Researcher: The target is a DUF4123 domain-containing protein from Pseudomonas.

Target sequence: MLLEAAPGSHLHRAWSQGDAGLEHAVWLATDLPSDRLFNSLQRRLRILSPDGREFWLRLADARPLHMAWQAQCQWPQGFWYGITEVWLPTPNGPLPAWSNSAPELDCTAAIQGLNAQITLDWSLLEALAHDKDSTQEIAV

Starting binder: SSIRIVALVEVRLKGKLAKRYSKGADEIYANALLVEKDGRWKIDEIGVYTIRDAEIDDEKAEEEVIKILREILESN

Here is the predicted structure of the unmutated complex.
Amino acid sequence: MLLEAAPGSHLHRAWSQGDAGLEHAVWLATDLPSDRLFNSLQRRLRILSPDGREFWLRLADARPLHMAWQAQCQWPQGFWYGITEVWLPTPNGPLPAWSNSAPELDCTAAIQGLNAQITLDWSLLEALAHDKDSTQEIAV
Amino acid sequence: SSIRIVALVEVRLKGKLAKRYSKGADEIYANALLVEKDGRWKIDEIGVYTIRDAEIDDEKAEEEVIKILREILESN
């Protein structure tokens, strides 16, 4: 069952609380335990261009993801392992950016550790690179 | 197996702490997975990584940075 983003829903309540640390959060629907989900997301932080160069993917920042959504980009099958829905915050509420009908598919292998394993196409990479705004900062 | 909503956030650590643990770089990047517990969002997982050649290559230093980030994020 997909979670709804309508007013009064769990997702909408989380967004409306207005915490500064959540302004650019990426909201995920998952049935994985947090440690498995987080380990899987760590395997996605380094990705490849089609010509084999490595890039850092800012997967925890909704702003470049908004650019990918606006450009109607596609993610490789198995990229959103363990995740059924991805929402991005907007001034008008959570945007349902992507749905995953096959959350059991994982396009990475845990034995490869944090090595880049996923090639993203150029249209997706170009959209992700378009937004260069800062992420949330902590000064100590 | 129930579906839940979690929040994935990126934070940057700057200032004295970043310079101490990053071998001269100005910033350390971390990702945090937040879950809702008892009506509040709490850090359930957090990890440090680098983007600008800043590295934390000491496991103890990484643990200290993570502890500080948890204290800062959870005190707000």

Modeller: All structures and binding outcomes here are computed, not measured.

Researcher: Do L8F, A32N, L33R and E45L together make the binder less effective?

Modeller: Yes, far less effective, the prediction says, so the starting design remains our reference. Binder Leu8 originally nestles among target Leu28, Leu41, Leu59 and Ala60, and binder Leu33 meets target Ser34 and Leu37. The variant cannot be placed reliably, so crowding or misplaced charge there is only a guess.

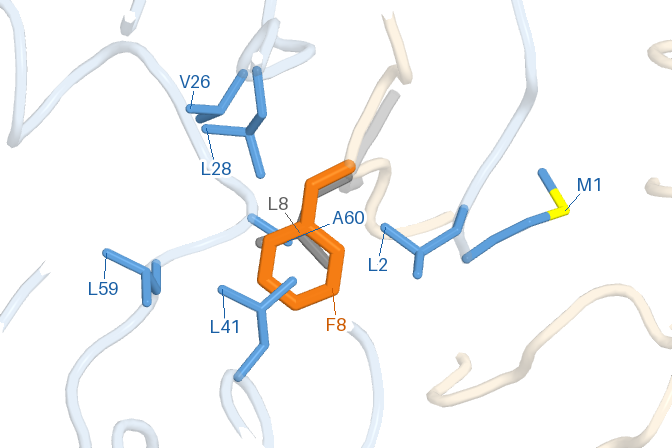
L8F is shown near target Leu28, Leu41, Leu59 and Ala60, with the old side chain gray, the new one orange and target residues blue. Each close-up shows one of several predicted models, with close polar atoms joined by dashes; only those that persist from model to model count as bonds in the text.

Researcher: After E10Q, does it bind more or less avidly?

Modeller: Apparently neither; predicted binding is about the same, and the reference stays. Binder Gln10 gives up the salt bridge to target Arg58 but escapes the like charge of target Asp61, changes that may cancel. Its backbone hydrogen bond to target Ala60 survives.

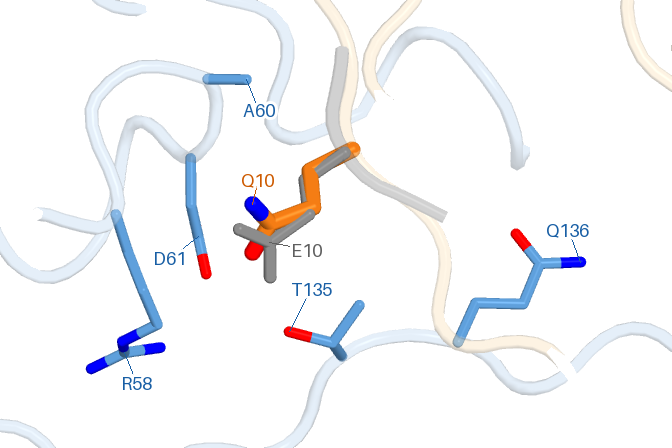
E10Q is shown with target Arg58, Ala60 and Asp61.

Researcher: Are L13W, A32L, L33R and G47Y likely to reinforce the interaction?

Modeller: No, they are predicted to undermine it severely and are dropped. No dependable bound structure emerges. Binder Ala32 and Gly47 originally graze target Phe38, so larger side chains might not fit. L33R also appears in the first round, but neither round isolates it.

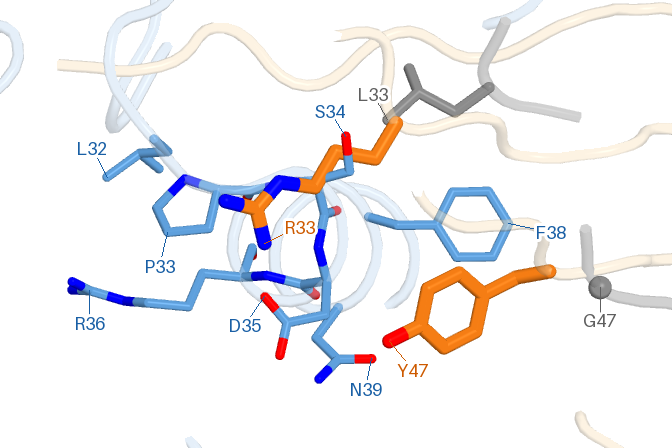
L33R and G47Y are overlaid on the earlier design's pose, near target Ser34, Asp35 and Phe38.

Researcher: Does T50N render the binder less effective?

Modeller: No, about equally effective in the model, and it is not adopted. Binder Thr50 only brushes target Trp56, so little is lost when asparagine finds no lasting partner. The binder shifts, and its Tyr49 gains a hydrogen bond to target Gln42 without evident benefit.

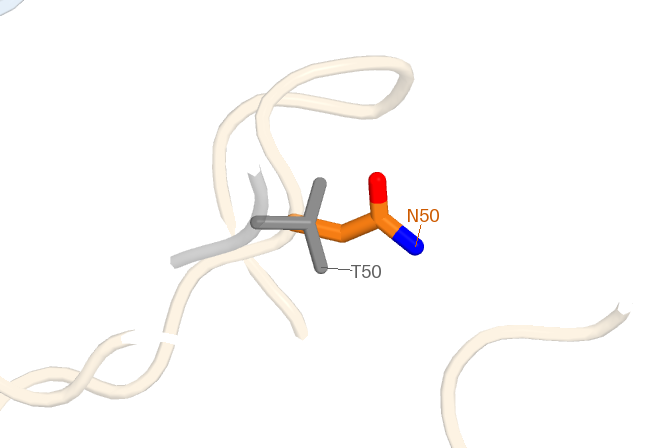
T50N is shown with no target residue close enough to draw.

Researcher: With V6A, is binding more or less avid?

Modeller: Far less avid, by prediction, so valine stays. Binder Ala6 keeps the backbone hydrogen bond to target Leu28 but loses valine's packing against target Leu28 and Thr30, and the binder moves. Backbone pairing alone seems insufficient: valine's branched side chain both favors a strand and covers surface that alanine cannot reach.

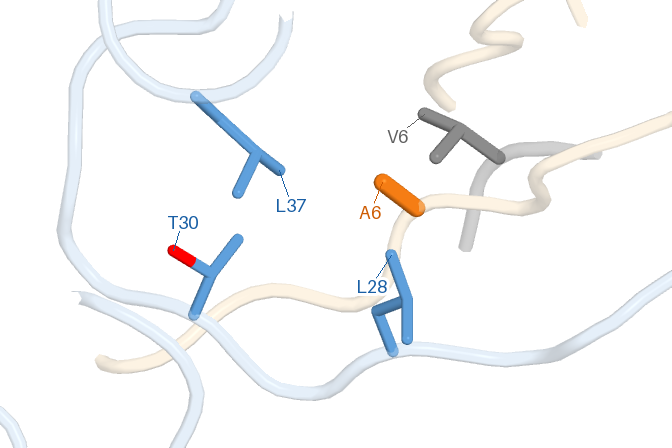
V6A is shown with target Leu28, Thr30 and Leu37.

Researcher: Is I51E likely to strengthen the interaction?

Modeller: No, it is expected to leave it much as is, and the reference stands. Binder residue 51 loses its contact with target Trp56. Gains elsewhere, including a hydrogen bond from binder Tyr49 to target Gln42, may compensate, or that loop contact may simply matter little.

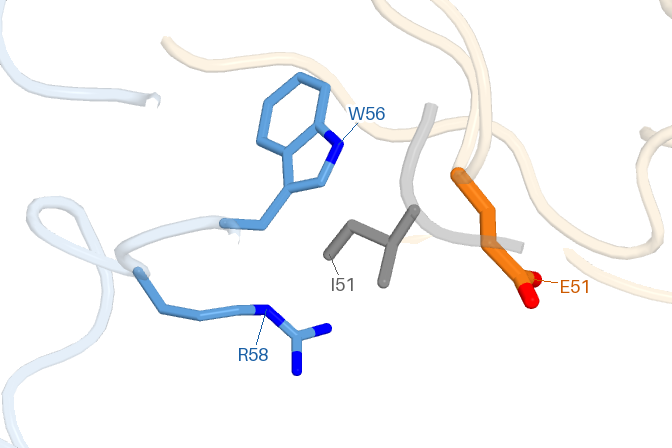
I51E is shown with target Trp56 and Arg58.

Researcher: Does L33E make the binder less effective?

Modeller: Yes, much less effective in the prediction, so leucine stays. Binder Glu33 still touches target Leu37 and adds a hydrogen bond to target Phe38's backbone, but the binder repositions, pulling its Val6 side chain off target Leu28 and Thr30. A carboxylate probably pays heavily for shedding water against this greasy helix face.

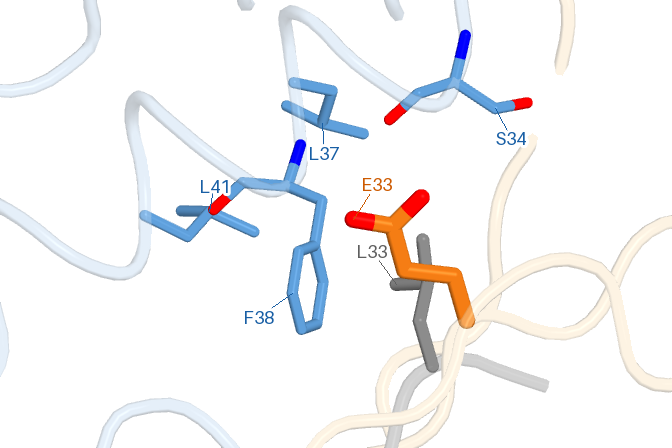
L33E is shown with target Ser34, Leu37, Phe38 and Leu41.

Researcher: Does L73I raise or lower avidity?

Modeller: Apparently neither; computed binding looks unchanged, and we keep the reference. Neither side chain at this position in the binder's second helix makes sustained contact with the target.

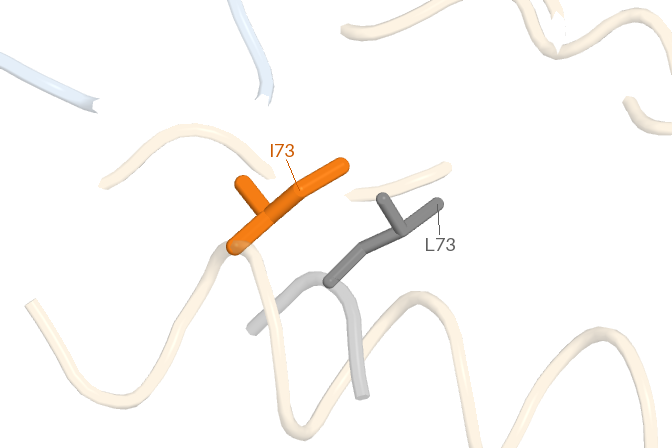
L73I is shown with the old binder overlaid on the new pose and no target residue near enough to draw.

Researcher: Is V9L likely to reinforce binding?

Modeller: No, predicted binding stays about level, so valine remains. Both side chains rest against target Ala25, and leucine's extra carbon finds no new partner.

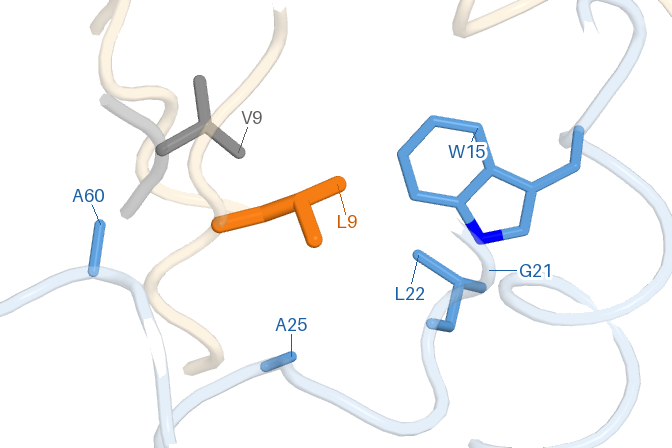
V9L is shown with target Gly21, Leu22 and Ala25.

Researcher: Does L13F leave the binder less effective?

Modeller: No, it is modelled as about equally effective and is not carried forward. Neither leucine nor phenylalanine engages the target consistently here. The hydrogen bond between binder Tyr49 and target Gln42 appears again, still without an advantage.

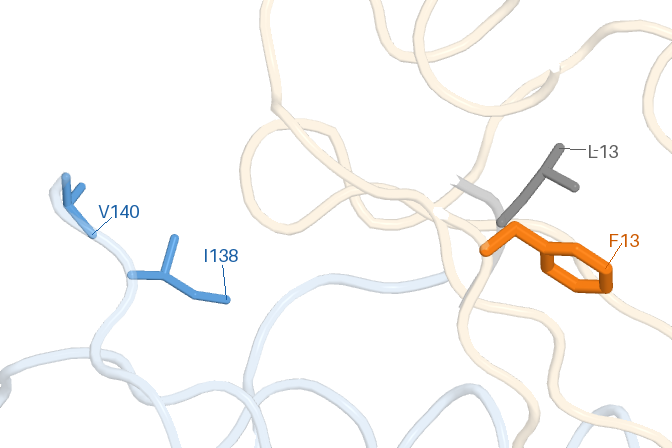
L13F is shown with target Ile138 and Val140.

Researcher: After S2V, V6M, L13T and G47L, does it bind more or less avidly?

Modeller: Much less avidly, the model suggests, and the set is discarded. Binder Met6 stops packing against target Leu28 and reaches target Leu2, Leu3 and Glu4, while binder Leu47 meets target Gln42 and Leu114. The binder shifts, and its Leu33 leaves target Leu37. Added bulk may disturb the fit, though no single substitution can be blamed.

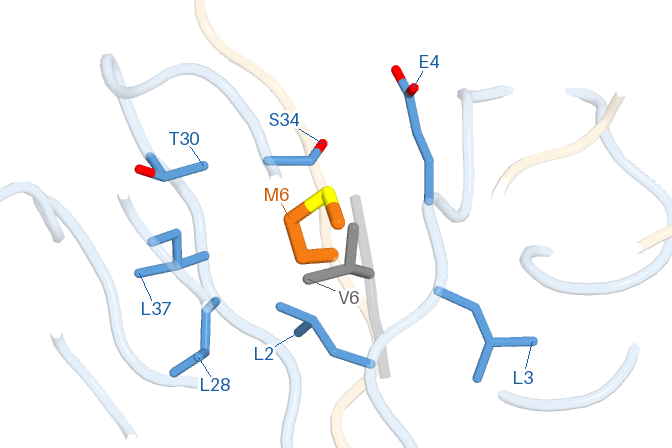
V6M is shown with target Leu2, Leu3, Glu4, Leu28 and Thr30.

Researcher: Is the interaction likely to be reinforced by E45T?

Modeller: Yes, it is predicted to be reinforced, and this becomes the reference. Binder Glu45 lies against target Ser34, Asp35 and Phe38, whereas threonine touches only the phenylalanine. Removing a negative charge beside target Asp35 plausibly helps. Elsewhere, binder Ile72 gains contact with target Gly21.

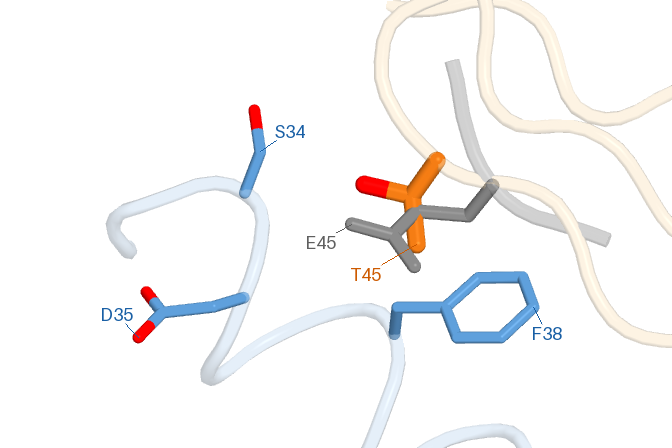
E45T is shown with target Ser34, Asp35 and Phe38.

Researcher: Do V9F, L33F, E36I and T45E make that new reference less effective?

Modeller: Yes, far less effective by prediction, so none is kept. Binder Phe33 trades target Leu37 for Phe38, the binder shifts, and its Asp44 loses a hydrogen bond to target Ser34 while its Glu45 gains one. Restoring that glutamate undoes a favorable substitution, but the other changes may contribute too.

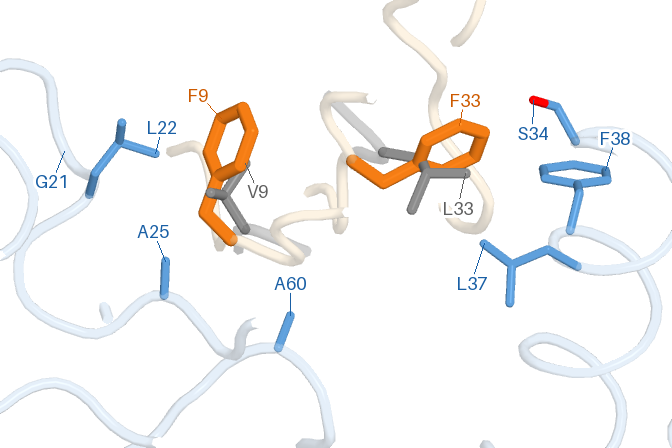
V9F and L33F are shown with target Leu22, Ala25, Leu37 and Phe38.

Researcher: With L8Y, N31M, E36Y and I46K, is binding more or less avid?

Modeller: Far less avid, as modelled, and the reference holds. Binder Tyr8 loses leucine's contact with target Leu28, and binder Glu10 loses its backbone hydrogen bond to target Ala60. A large ring with a hydroxyl may suit that hydrophobic pocket poorly, though it is not isolated here. Binder Tyr36's new contacts around target His10 do not rescue the set.

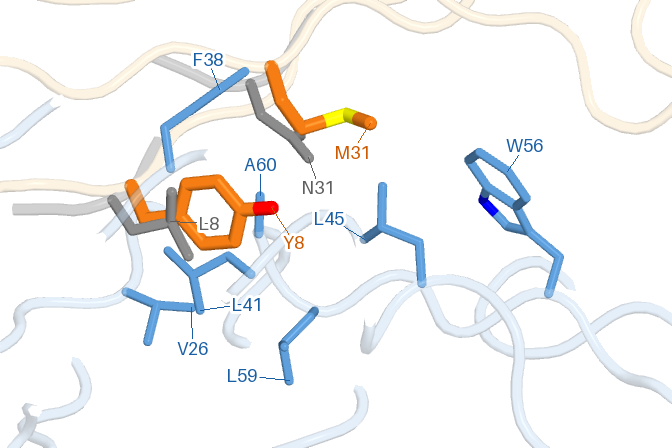
L8Y and N31M are shown with target Phe38, Leu41, Leu45 and Ala60.

Researcher: Are A7L, L33V, G39F and T45K likely to strengthen the interaction?

Modeller: No, it is expected to stay much the same, as does the reference. Binder Leu7 retains alanine's contact with target Trp27, and binder Val33 and Lys45 both meet target Phe38. In this combination, a smaller hydrophobic residue at binder position 33 and a positive charge at 45 seem tolerable.

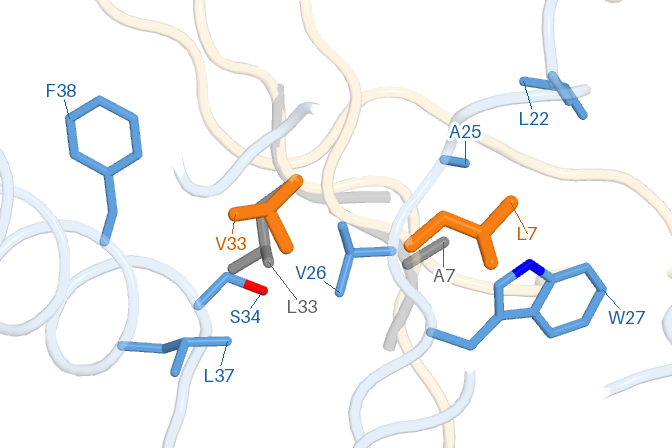
L33V and A7L are shown with target Trp27, Leu37 and Phe38.

Researcher: Do A7K, E10D, N31Q and L34F render the binder less effective?

Modeller: Yes, predicted binding falls sharply, and they are dropped. Binder Lys7 gains a salt bridge to target Asp19, and binder Asp10 keeps the one to target Arg58. However, the backbone bond to target Ala60 disappears, as does binder residue 34's contact with target Leu22. Salt bridges may be poor compensation for lost fit, but these effects cannot be separated.

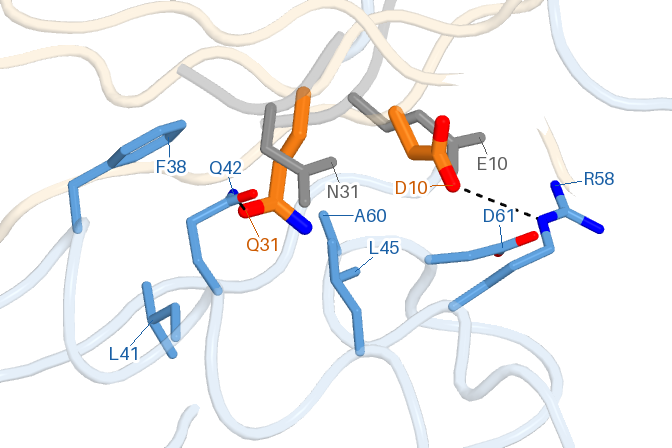
E10D and N31Q are shown with target Phe38, Arg58, Ala60 and Asp61.

Researcher: After D44S, T45I, I46L and R70N, does it bind more or less avidly?

Modeller: More avidly, the prediction suggests, and all four enter the reference. Where binder Ile46 only skims target Phe38, leucine settles against target Phe38, Leu41 and Gln42, with a backbone hydrogen bond to that glutamine. Binder residue 44 swaps its hydrogen bond to target Ser34 for contact with target Phe38. Binder Ile45 hardly reaches that ring, and binder Asn70 has no regular partner. Closer packing along the target helix is a plausible explanation, but the credit belongs to the set.

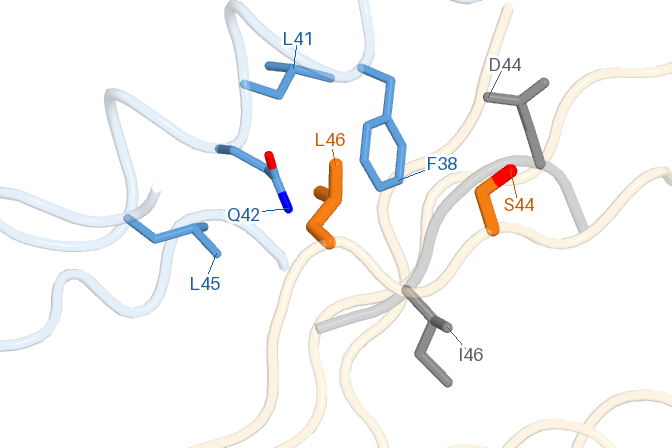
I46L and D44S are shown with target Phe38, Leu41, Gln42 and Leu45, the old binder overlaid on the new pose.

Researcher: Are S1I, R4H, L46Y and G47D likely to reinforce the interaction?

Modeller: No, they are predicted to weaken it, so the reference stays. Binder His4 keeps the backbone pairing with target Thr30 but lacks arginine's hydrogen bond to target Ser34. Binder Tyr46 and Asp47 both meet target Leu45, which binder Asn31 no longer touches. The lost bond or a charge against leucine could each be costly.

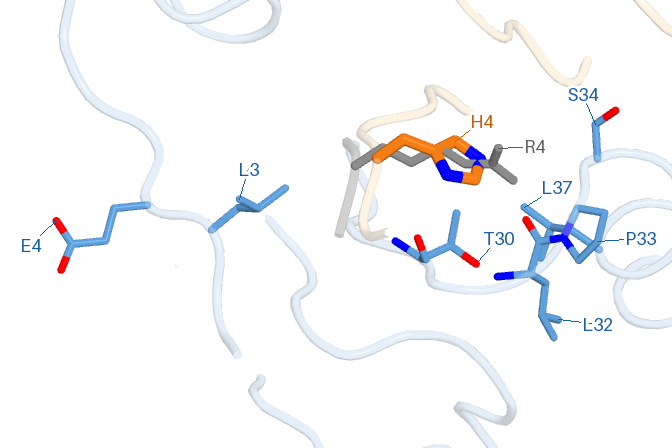
R4H is shown with target Thr30, Leu32 and Ser34.

Researcher: Do L8M, N31L, L46F and N76D make the binder less effective?

Modeller: Yes, far less effective in the model, and they are rejected. Binder Met8 retains leucine's contacts, but binder Phe46 merely grazes target Phe38, and binder Asp76 brings a like charge near target Asp19. Binder Glu10 again loses its backbone bond to target Ala60. Several of these changes could share responsibility.

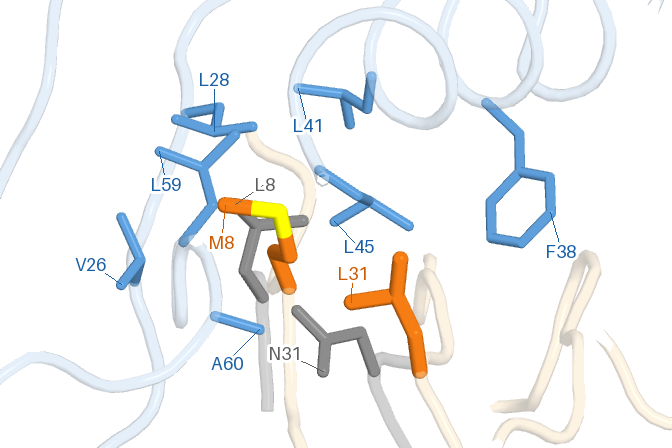
L8M and N31L are shown with target Leu28, Phe38, Leu41, Leu45 and Ala60.

Researcher: Which design comes out best overall?

Modeller: The one carrying D44S, E45I (by way of threonine), I46L and R70N, which is predicted to bind far better than the start.

Final binder: SSIRIVALVEVRLKGKLAKRYSKGADEIYANALLVEKDGRWKISILGVYTIRDAEIDDEKAEEEVIKILNEILESN

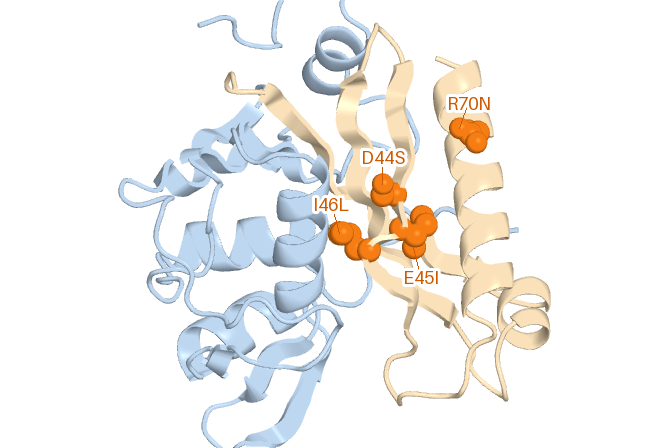
The whole final complex is shown with the target pale blue, the binder pale orange and side chains that differ from the start as orange spheres.

Researcher: What does this target want from a binder?

Modeller: The predictions favor a binder strand whose Arg4, Val6, Leu8 and Glu10 pair through their backbones with target Thr30, Leu28, Val26 and Ala60, respectively. Binder position 6 does much better with valine than alanine. Leucine suits position 8's hydrophobic pocket, although its replacements fare badly only alongside other substitutions. Position 10 accepts glutamate or glutamine, so its backbone bond may matter more than its charge.

They also favor covering the target helix at Leu37, Phe38 and Leu41 with aliphatic side chains, such as binder Leu33 and Leu46, with no acid at binder position 45. Single substitutions at binder positions 9, 13, 50, 51 and 73 make little predicted difference. The clearest things to avoid are alanine at binder position 6 and glutamate at 33. More tentatively, since the evidence comes from combinations, the predictions disfavor arginine at 33 and aromatic rings at 8, 33 or 46.